# A nanobody against an SRPBCC family protein

The target is an SRPBCC family protein from *Nonomuraea typhae*.

Target sequence: METVENSVVIGSTPSRVYELCADLGLWPTVFSAVESVAQNRVVENEVVAEMKVIDDLGESVTWCHWYYFPAHFYIGFEVLSLPPSTVVLNGSWHVRPDKGGARLEIVHNFLTEVDAEAASGDLAKVLHRSTERVLGELSTYLQRERDEAGNPGASRRPVPSAWPVSAGGDVALVL

Starting nanobody, numbered sequentially along the chain: DVQLQASGGGSVQAGGSLRLSCVASQNLFNNYLLGWYRQVPGSQRERVALIGADEALYAGSVEGRFTISRDNAKNSIYLQMNNLKPEDSAVYYCRAMYRGDYWGQGTQVTVSS

Co-folded model of the target and the binder:
């Protein structure tokens, strides 16, 4: 079992950071690699979502089961459409207070098939890199939101990304 | 690595109750997502209940009848199962997810008509 951890400190309130993370409908606006999200089954605090991702090789689709625990700003997830040679891929998004703002931590747990050591190392690198990009884009979105709140009338349109996809992998497997 | 030990399964008539227990080999306090799953032969494991710090999620088929709880001081999670039905018969597995993904060995529950 491999674990990949990423985190960022954001100058927004913990509740606002959580709200953005939990609102899958906004993800195509926030994250450059996410083309669309379709929520196919929603029970209170549980969502199964199809996410269409664009990379250099074209479009790919991921299916993910999301679990929401809003009282503690915690989101669990399990990837249903596993990458090749992958036995399990799951994780969490967790928002905590930090120095007048918030700390967002994203954890991925995965296991590859026996004798897939090279694939395991490659997946860990892809997850780390893609998640760093996700955290950066989320931080940028929230910073612009804060700037617009202090300067009403500024543009609220999504920022186009010059980096739409991951290198050599399915980046949005865990977004 | 976390080791999980499930217990409390057994045989009961429909309408009866059972309480499942799962003890971890180490402190679960930092593991926010704990749960119970069940499996009948020939099917995939299905989620029965999950618990975060103090919030719980249930499968629709068990909501109102089952209650998940945790006791961090005892490194344990529990599943109180009331008004049991024959379709609740399965092997029940506890699970801990956060930094890692760990499963108990399972405990058999059999509900007769």
């Amino acid at each position: 079992m491999e674990t990949v951890e990423n985190s960022v400190v954001i100058g927004s309130t913990p509740s606002r950071v959580y709200e953005l993370c939990a609102d899958l409908g906004l993800w195509p606006t926030v994250f450059s690699a996410v083309e669309s999200v379709a929520q196919n089954r929603v029970v209170e605090n549980e969502v199964v979502a199809e996410m269409k991702v664009i990379d250099d090789l074209g479009e790919s689709v991921t299916w993910c089961h999301w679990y929401y625990f809003p009282a503690h700003f915690y989101i669990g997830f399990e990837v249903l459409s596993l990458p090749p040679s992958t036995v399990v891929l799951n994780g969490s998004w967790h928002v905590r207070p930090d120095k007048g703002g918030a700390r967002l931590e994203i954890v991925h747990n995965f296991l590859t098939e026996v004798d897939a050591e090279a694939a395991s190392g490659d997946l860990a690198k892809v997850l780390h890199r893609s998640t760093e990009r996700v955290l950066g884009e989320l931080s940028t979105y929230l910073q612009r939101e804060r700037d617009e709140a202090g300067n009403p009338g500024a543009s609220r349109r999504p920022v186009p990304s010059a980096w739409p996809v991951s290198a050599g992998g399915d980046v949005a497997l865990v977004l | 690595d976390v080791q999980l030990q499930a217990s409390g399964g057994g045989s009961v008539q429909a309408g009866g109750s059972l309480r499942l227990s799962c003890v971890a080999s180490q402190n679960l306090f930092n593991n926010y997502l704990l749960g119970w799953y069940r499996q009948v032969p020939g099917s995939q494991r299905e989620r029965v209940a999950l618990i975060g710090a103090d919030e719980a999620l249930y499968a629709g088929s068990v909501e109102g009848r089952f209650t998940i709880s945790r006791d961090n001081a005892k490194n344990s999670i529990y599943l109180q199962m009331n008004n049991l039905k024959p379709e609740d018969s399965a092997v029940y597995y506890c699970r801990a997810m956060y930094r890692g993904d760990y499963w108990g060995q399972g405990t058999q529950v059999t509900v007769s008509s």

All structures and binding effects described here are computed, not measured.

## E to S at position 55

The first mutant changes E to S at position 55, in CDR2, and scores far below the starting design, which remains the baseline. The nanobody's E55 lies against target F69 and A71 and hydrogen-bonds to the A71 backbone. Serine is probably too short to reach them, and the mutant cannot be placed reliably on the target.

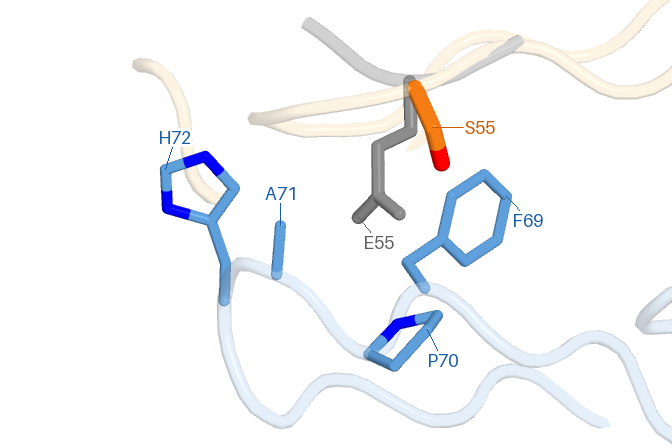
E to S at position 55, overlaid on the baseline pose near target F69 and A71, with the old side chain gray, the new one orange and target residues blue. Throughout, dashed lines are the polar contacts of just the one model drawn; the text counts only contacts that most of the models share.

## D to F at position 101

In CDR3, D to F at position 101 is computed to be strongly unfavorable. D101 touches target M1 and hydrogen-bonds to target N90. A phenyl ring cannot make that bond and needs more room, which may be why no dependable binding mode emerges. D101 stays.

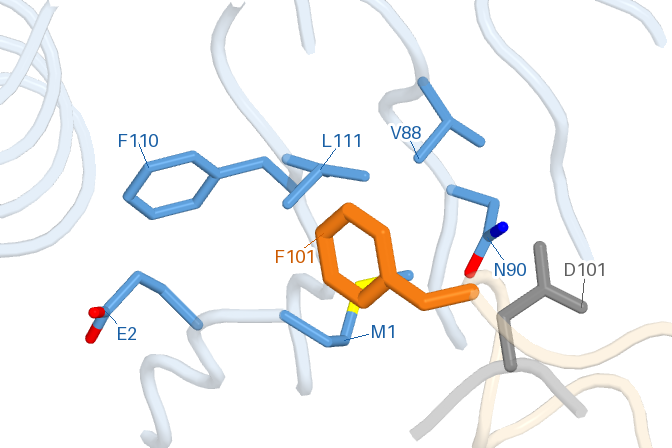
D to F at position 101, overlaid on the baseline pose near target M1, V88 and N90.

## E to R at position 55

Changing E to R at position 55 also scores far below the baseline and is dropped. The contacts with target F69 and A71 give way to an uncertain placement. Arginine is long, so length alone seems insufficient; glutamate's charge or its ability to accept a hydrogen bond probably matters too.

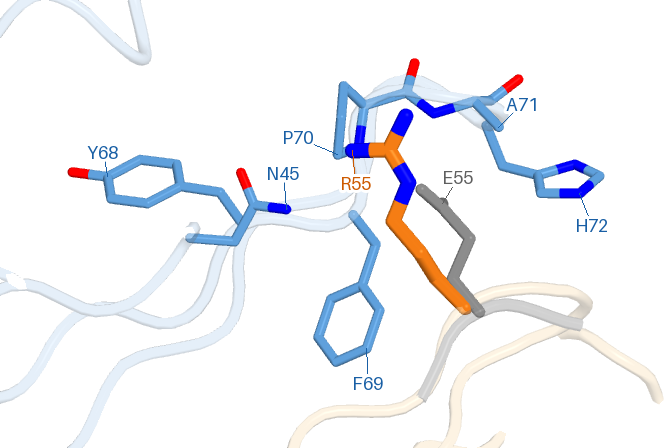
E to R at position 55, overlaid on the baseline pose near target F69, P70 and A71.

## A to V at position 53

The CDR2 mutation A to V at position 53 is computed to be strongly favorable, and this mutant becomes the baseline. Both side chains rest against target H72, although valine offers more nonpolar surface. The new contacts lie elsewhere: the backbone of nanobody N31 hydrogen-bonds to target Y74, and nanobody Y98 settles against target E105 and V107. The benefit may therefore be indirect, through a small adjustment in how the loops sit.

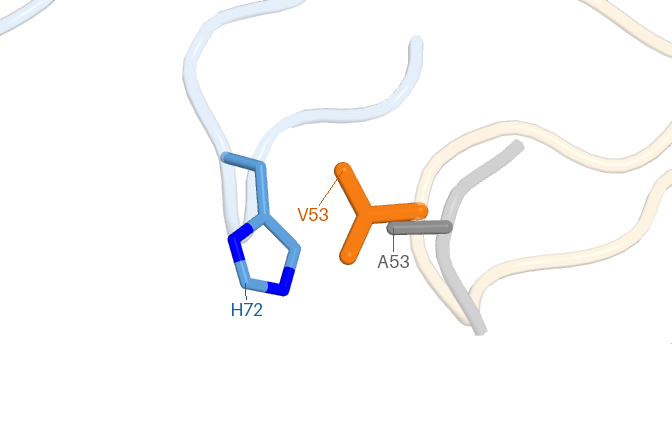
A to V at position 53, beside target H72.

## E to S at position 55, with V53

On the new baseline, E to S at position 55 is again computed to be strongly unfavorable. Without glutamate's hold on target F69 and A71, the nanobody finds no convincing position. V53 does not compensate, and E55 is kept.

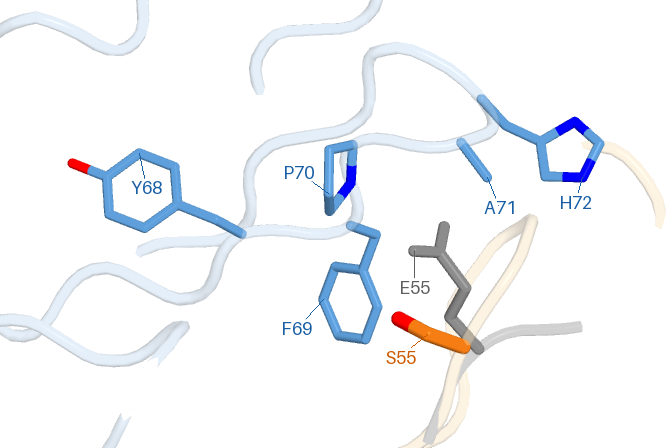
E to S at position 55, overlaid on the baseline pose beside target Y68 through H72.

## L to W at position 50

A mutant with L to W at position 50, in CDR2, scores far below the baseline and is set aside. L50 makes a nonpolar contact with target Y67. The much larger indole may crowd this spot, but the mutant's placement is too uncertain to confirm a clash.

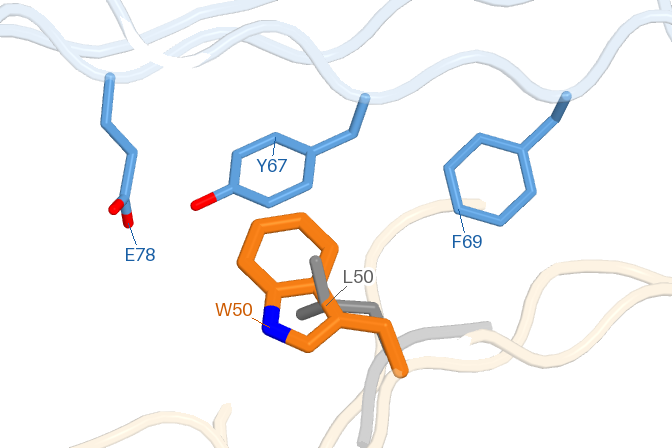
L to W at position 50, with target Y67, F69 and E78.

## L to N at position 50

L to N at position 50 is likewise computed to be strongly unfavorable, so leucine stays. Asparagine is close to leucine in size but would offer a polar amide to the ring of target Y67, and no reliable complex results. Together, the two mutations suggest that this position needs both moderate size and nonpolar character.

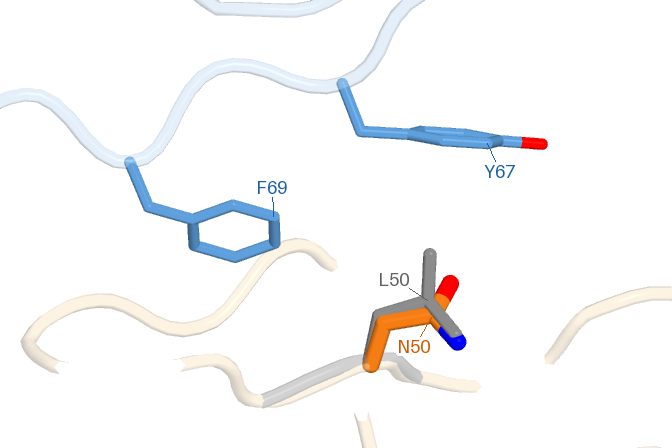
L to N at position 50, overlaid on the baseline pose near target Y67 and F69.

## F to N at position 29

In CDR1, F to N at position 29 scores far above the baseline and is carried forward. Neither residue makes a lasting contact with the target. Nearby, nanobody N31 gains a hydrogen bond to target R96, while in CDR2 L57 loses contact with target E46. Replacing the ring may let CDR1 adopt a more suitable shape, though direct contacts at position 29 cannot explain the gain.

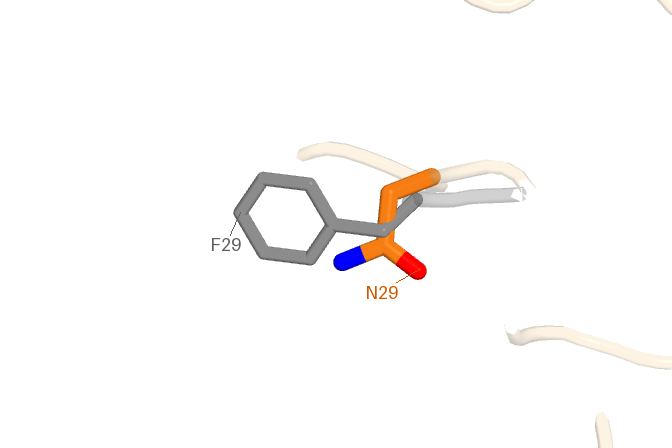
F to N at position 29, with no target residue close enough to be drawn.

## V to H at position 53

V to H at position 53 is computed to be roughly neutral, and valine is retained. Where valine only touches target H72, histidine hydrogen-bonds to target H72 and H94 and lies against H72 and Y74. Nanobody D101 meanwhile loses its packing against target N90. The added bonds may merely repay the cost of removing water from polar groups.

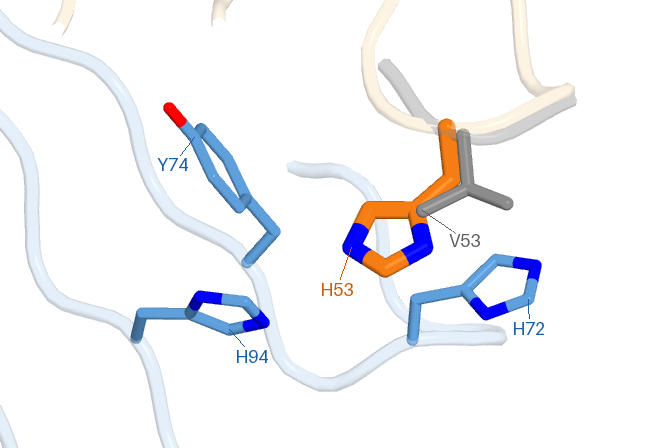
V to H at position 53, with target H72, Y74 and H94.

## Y to N at position 98

The CDR3 mutant Y to N at position 98 scores far below the baseline and is discarded. Y98 hydrogen-bonds to target E105 and covers E105 and V107. Asparagine keeps only the backbone hydrogen bond to target N109, and neighboring nanobody R99 loses contact with target T3. A small amide apparently cannot replace the broad aromatic side chain.

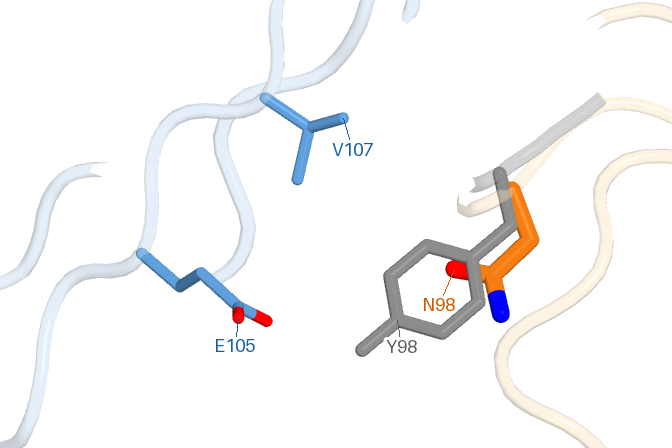
Y to N at position 98, with target E105 and V107.

## D to L at position 101

D to L at position 101 is computed to be strongly unfavorable and is not adopted. In this baseline, D101 both touches and hydrogen-bonds to target N90; with leucine, the binding mode is poorly defined. Two hydrophobic replacements of different size have now fared badly, suggesting that the lost polar group matters more than bulk.

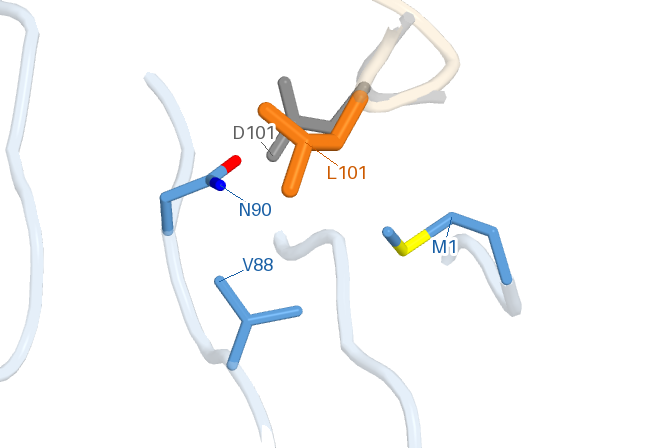
D to L at position 101, with target M1, V88 and N90.

## E to S at position 55, with N29 and V53

With N29 and V53 in place, E to S at position 55 still scores far below the baseline. This time the nanobody docks differently, and S55 hydrogen-bonds to target E50 and W63 in place of glutamate's contacts with F69 and A71. These bonds belong to another arrangement and evidently do not make up for the original one. E55 remains.

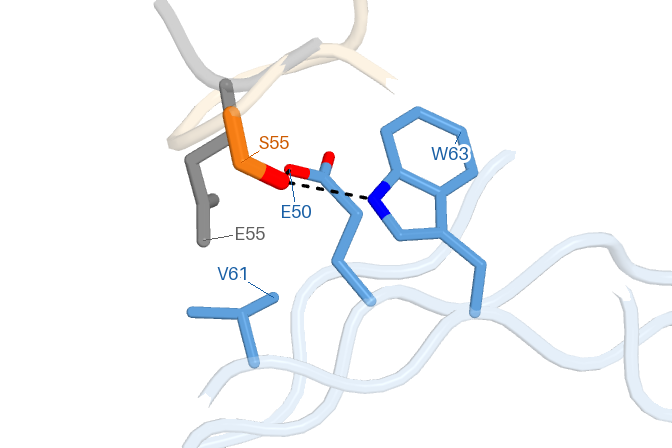
E to S at position 55, with the baseline nanobody overlaid on the mutant's pose near target E50, V61 and W63.

## V to A at position 53

The reversion V to A at position 53 scores about level with the baseline, which keeps valine. Either residue touches target H72, and the only loss is the packing of nanobody D101 against target N90. The contacts do not explain why valine's earlier advantage has vanished. Perhaps N29 now supplies a similar benefit, making the two mutations partly redundant.

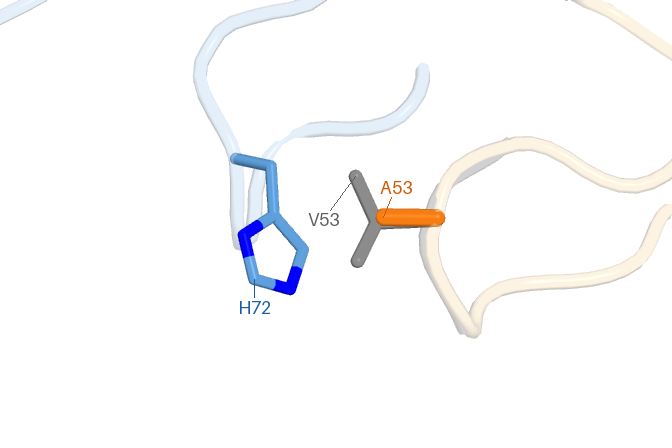
V to A at position 53, beside target H72.

## G to F at position 52

G to F at position 52, in CDR2, is computed to be favorable and joins the baseline. Glycine only grazes target F69, whereas phenylalanine nestles among target F69, H72, Y74 and H94, plausibly filling a vacant space lined with rings.

Elsewhere, nanobody Y37 gains a hydrogen bond to target E78, and nanobody R47 and L50 gain contacts with target Y67 and F69, respectively. In exchange, hydrogen bonds are lost from nanobody N31 to target Y74 and H94, and from nanobody Y98 to target E105.

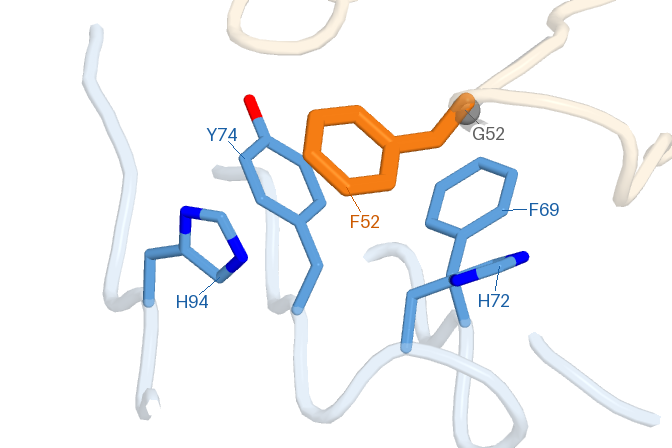
G to F at position 52, with target F69, H72, Y74 and H94.

## D to N at position 54

Little changes with D to N at position 54, a CDR2 mutant that scores alongside the baseline. Both the carboxylate and the amide hydrogen-bond to target H72, so the negative charge appears dispensable. D54 is kept.

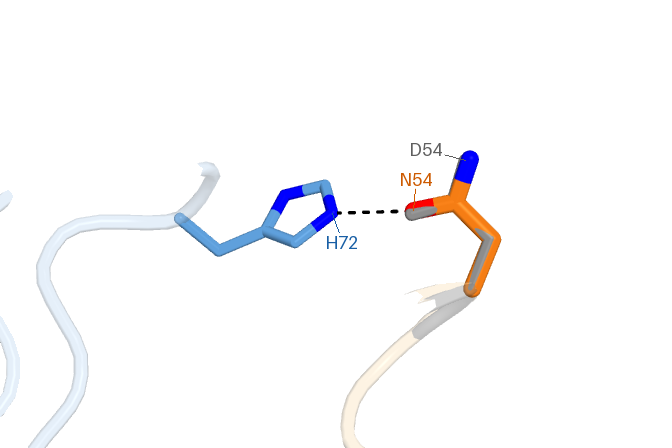
D to N at position 54, beside target H72.

## L to F at position 33

In CDR1, L to F at position 33 is computed to be about neutral, leaving the baseline unchanged. Leucine contacts target F69 and Y74, and phenylalanine adds Y67 and G76. Nanobody M97 and D101 gain packing against target G91 and N90, respectively, but nanobody R47 loses its contact with Y67. The site seems to have room for a ring without needing one.

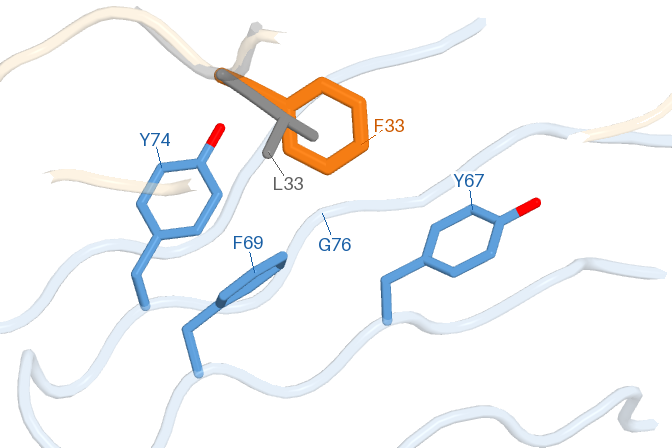
L to F at position 33, with target Y67, F69, Y74 and G76.

## N to D at position 31

The CDR1 mutation N to D at position 31 scores on a par with the baseline and is not carried forward. The hydrogen bond to target R96 becomes a salt bridge, and nanobody Y98 regains its bond to target E105. Competition from water may offset the attraction of the new charge pair.

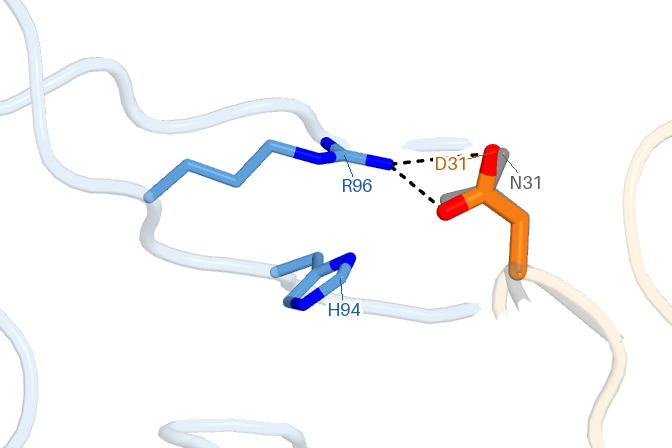
N to D at position 31, with target H94 and R96.

## Y to F at position 98

Y to F at position 98 is computed to make little difference, and tyrosine stays. Both residues hydrogen-bond through the backbone to target N109, although the mutant's R99 loses its salt bridge with target E105. The tyrosine hydroxyl has no bond to E105 in this baseline, which may make it expendable. Comparison with the earlier asparagine mutant suggests that the ring matters more, perhaps by supporting the shape of CDR3.

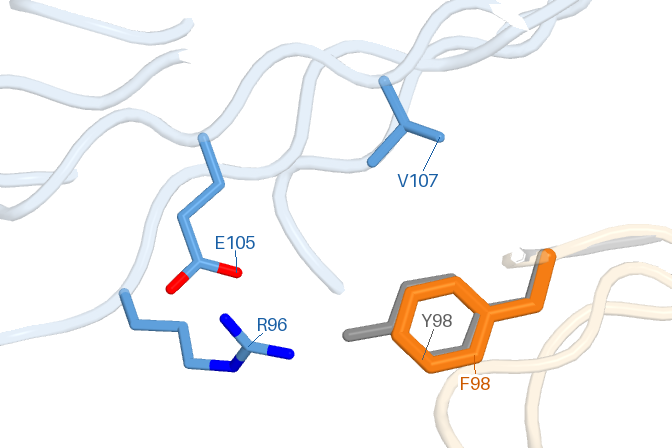
Y to F at position 98, with target R96, E105 and V107.

## The resulting design and the target's preferences

The best design carries F to N at position 29, G to F at position 52 and A to V at position 53. It scores far above the starting nanobody, and its interface is predicted with confidence.

Final sequence: DVQLQASGGGSVQAGGSLRLSCVASQNLNNNYLLGWYRQVPGSQRERVALIFVDEALYAGSVEGRFTISRDNAKNSIYLQMNNLKPEDSAVYYCRAMYRGDYWGQGTQVTVSS

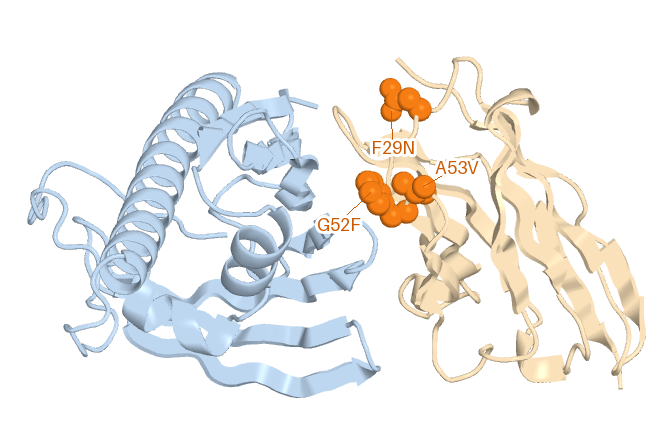
The final complex, with the target pale blue, the nanobody pale orange and the side chains changed at positions 29, 52 and 53 as orange spheres.

The predictions favor a nonpolar center laid over target Y67, F69 and Y74, supplied by nanobody L33, L50, F52 and L57. An aromatic ring is preferred to glycine at position 52, position 50 suits a medium-sized hydrophobic residue, and position 33 accepts leucine or phenylalanine.

Around this center, they favor keeping nanobody E55 against the backbone of target A71, D101 at target N90, and an aromatic residue at position 98. Nanobody R47, R95 and R99 pair with target E46, E78 and the E5 and E105 pair, respectively, though no mutation tests them. Asparagine is preferred to phenylalanine at position 29, apparently indirectly. With N29 present, position 53 accepts alanine, valine or histidine, and positions 31 and 54 accept asparagine or aspartate.

The changes to avoid, according to the predictions, are serine or arginine at position 55, phenylalanine or leucine at 101, tryptophan or asparagine at 50, and asparagine at 98.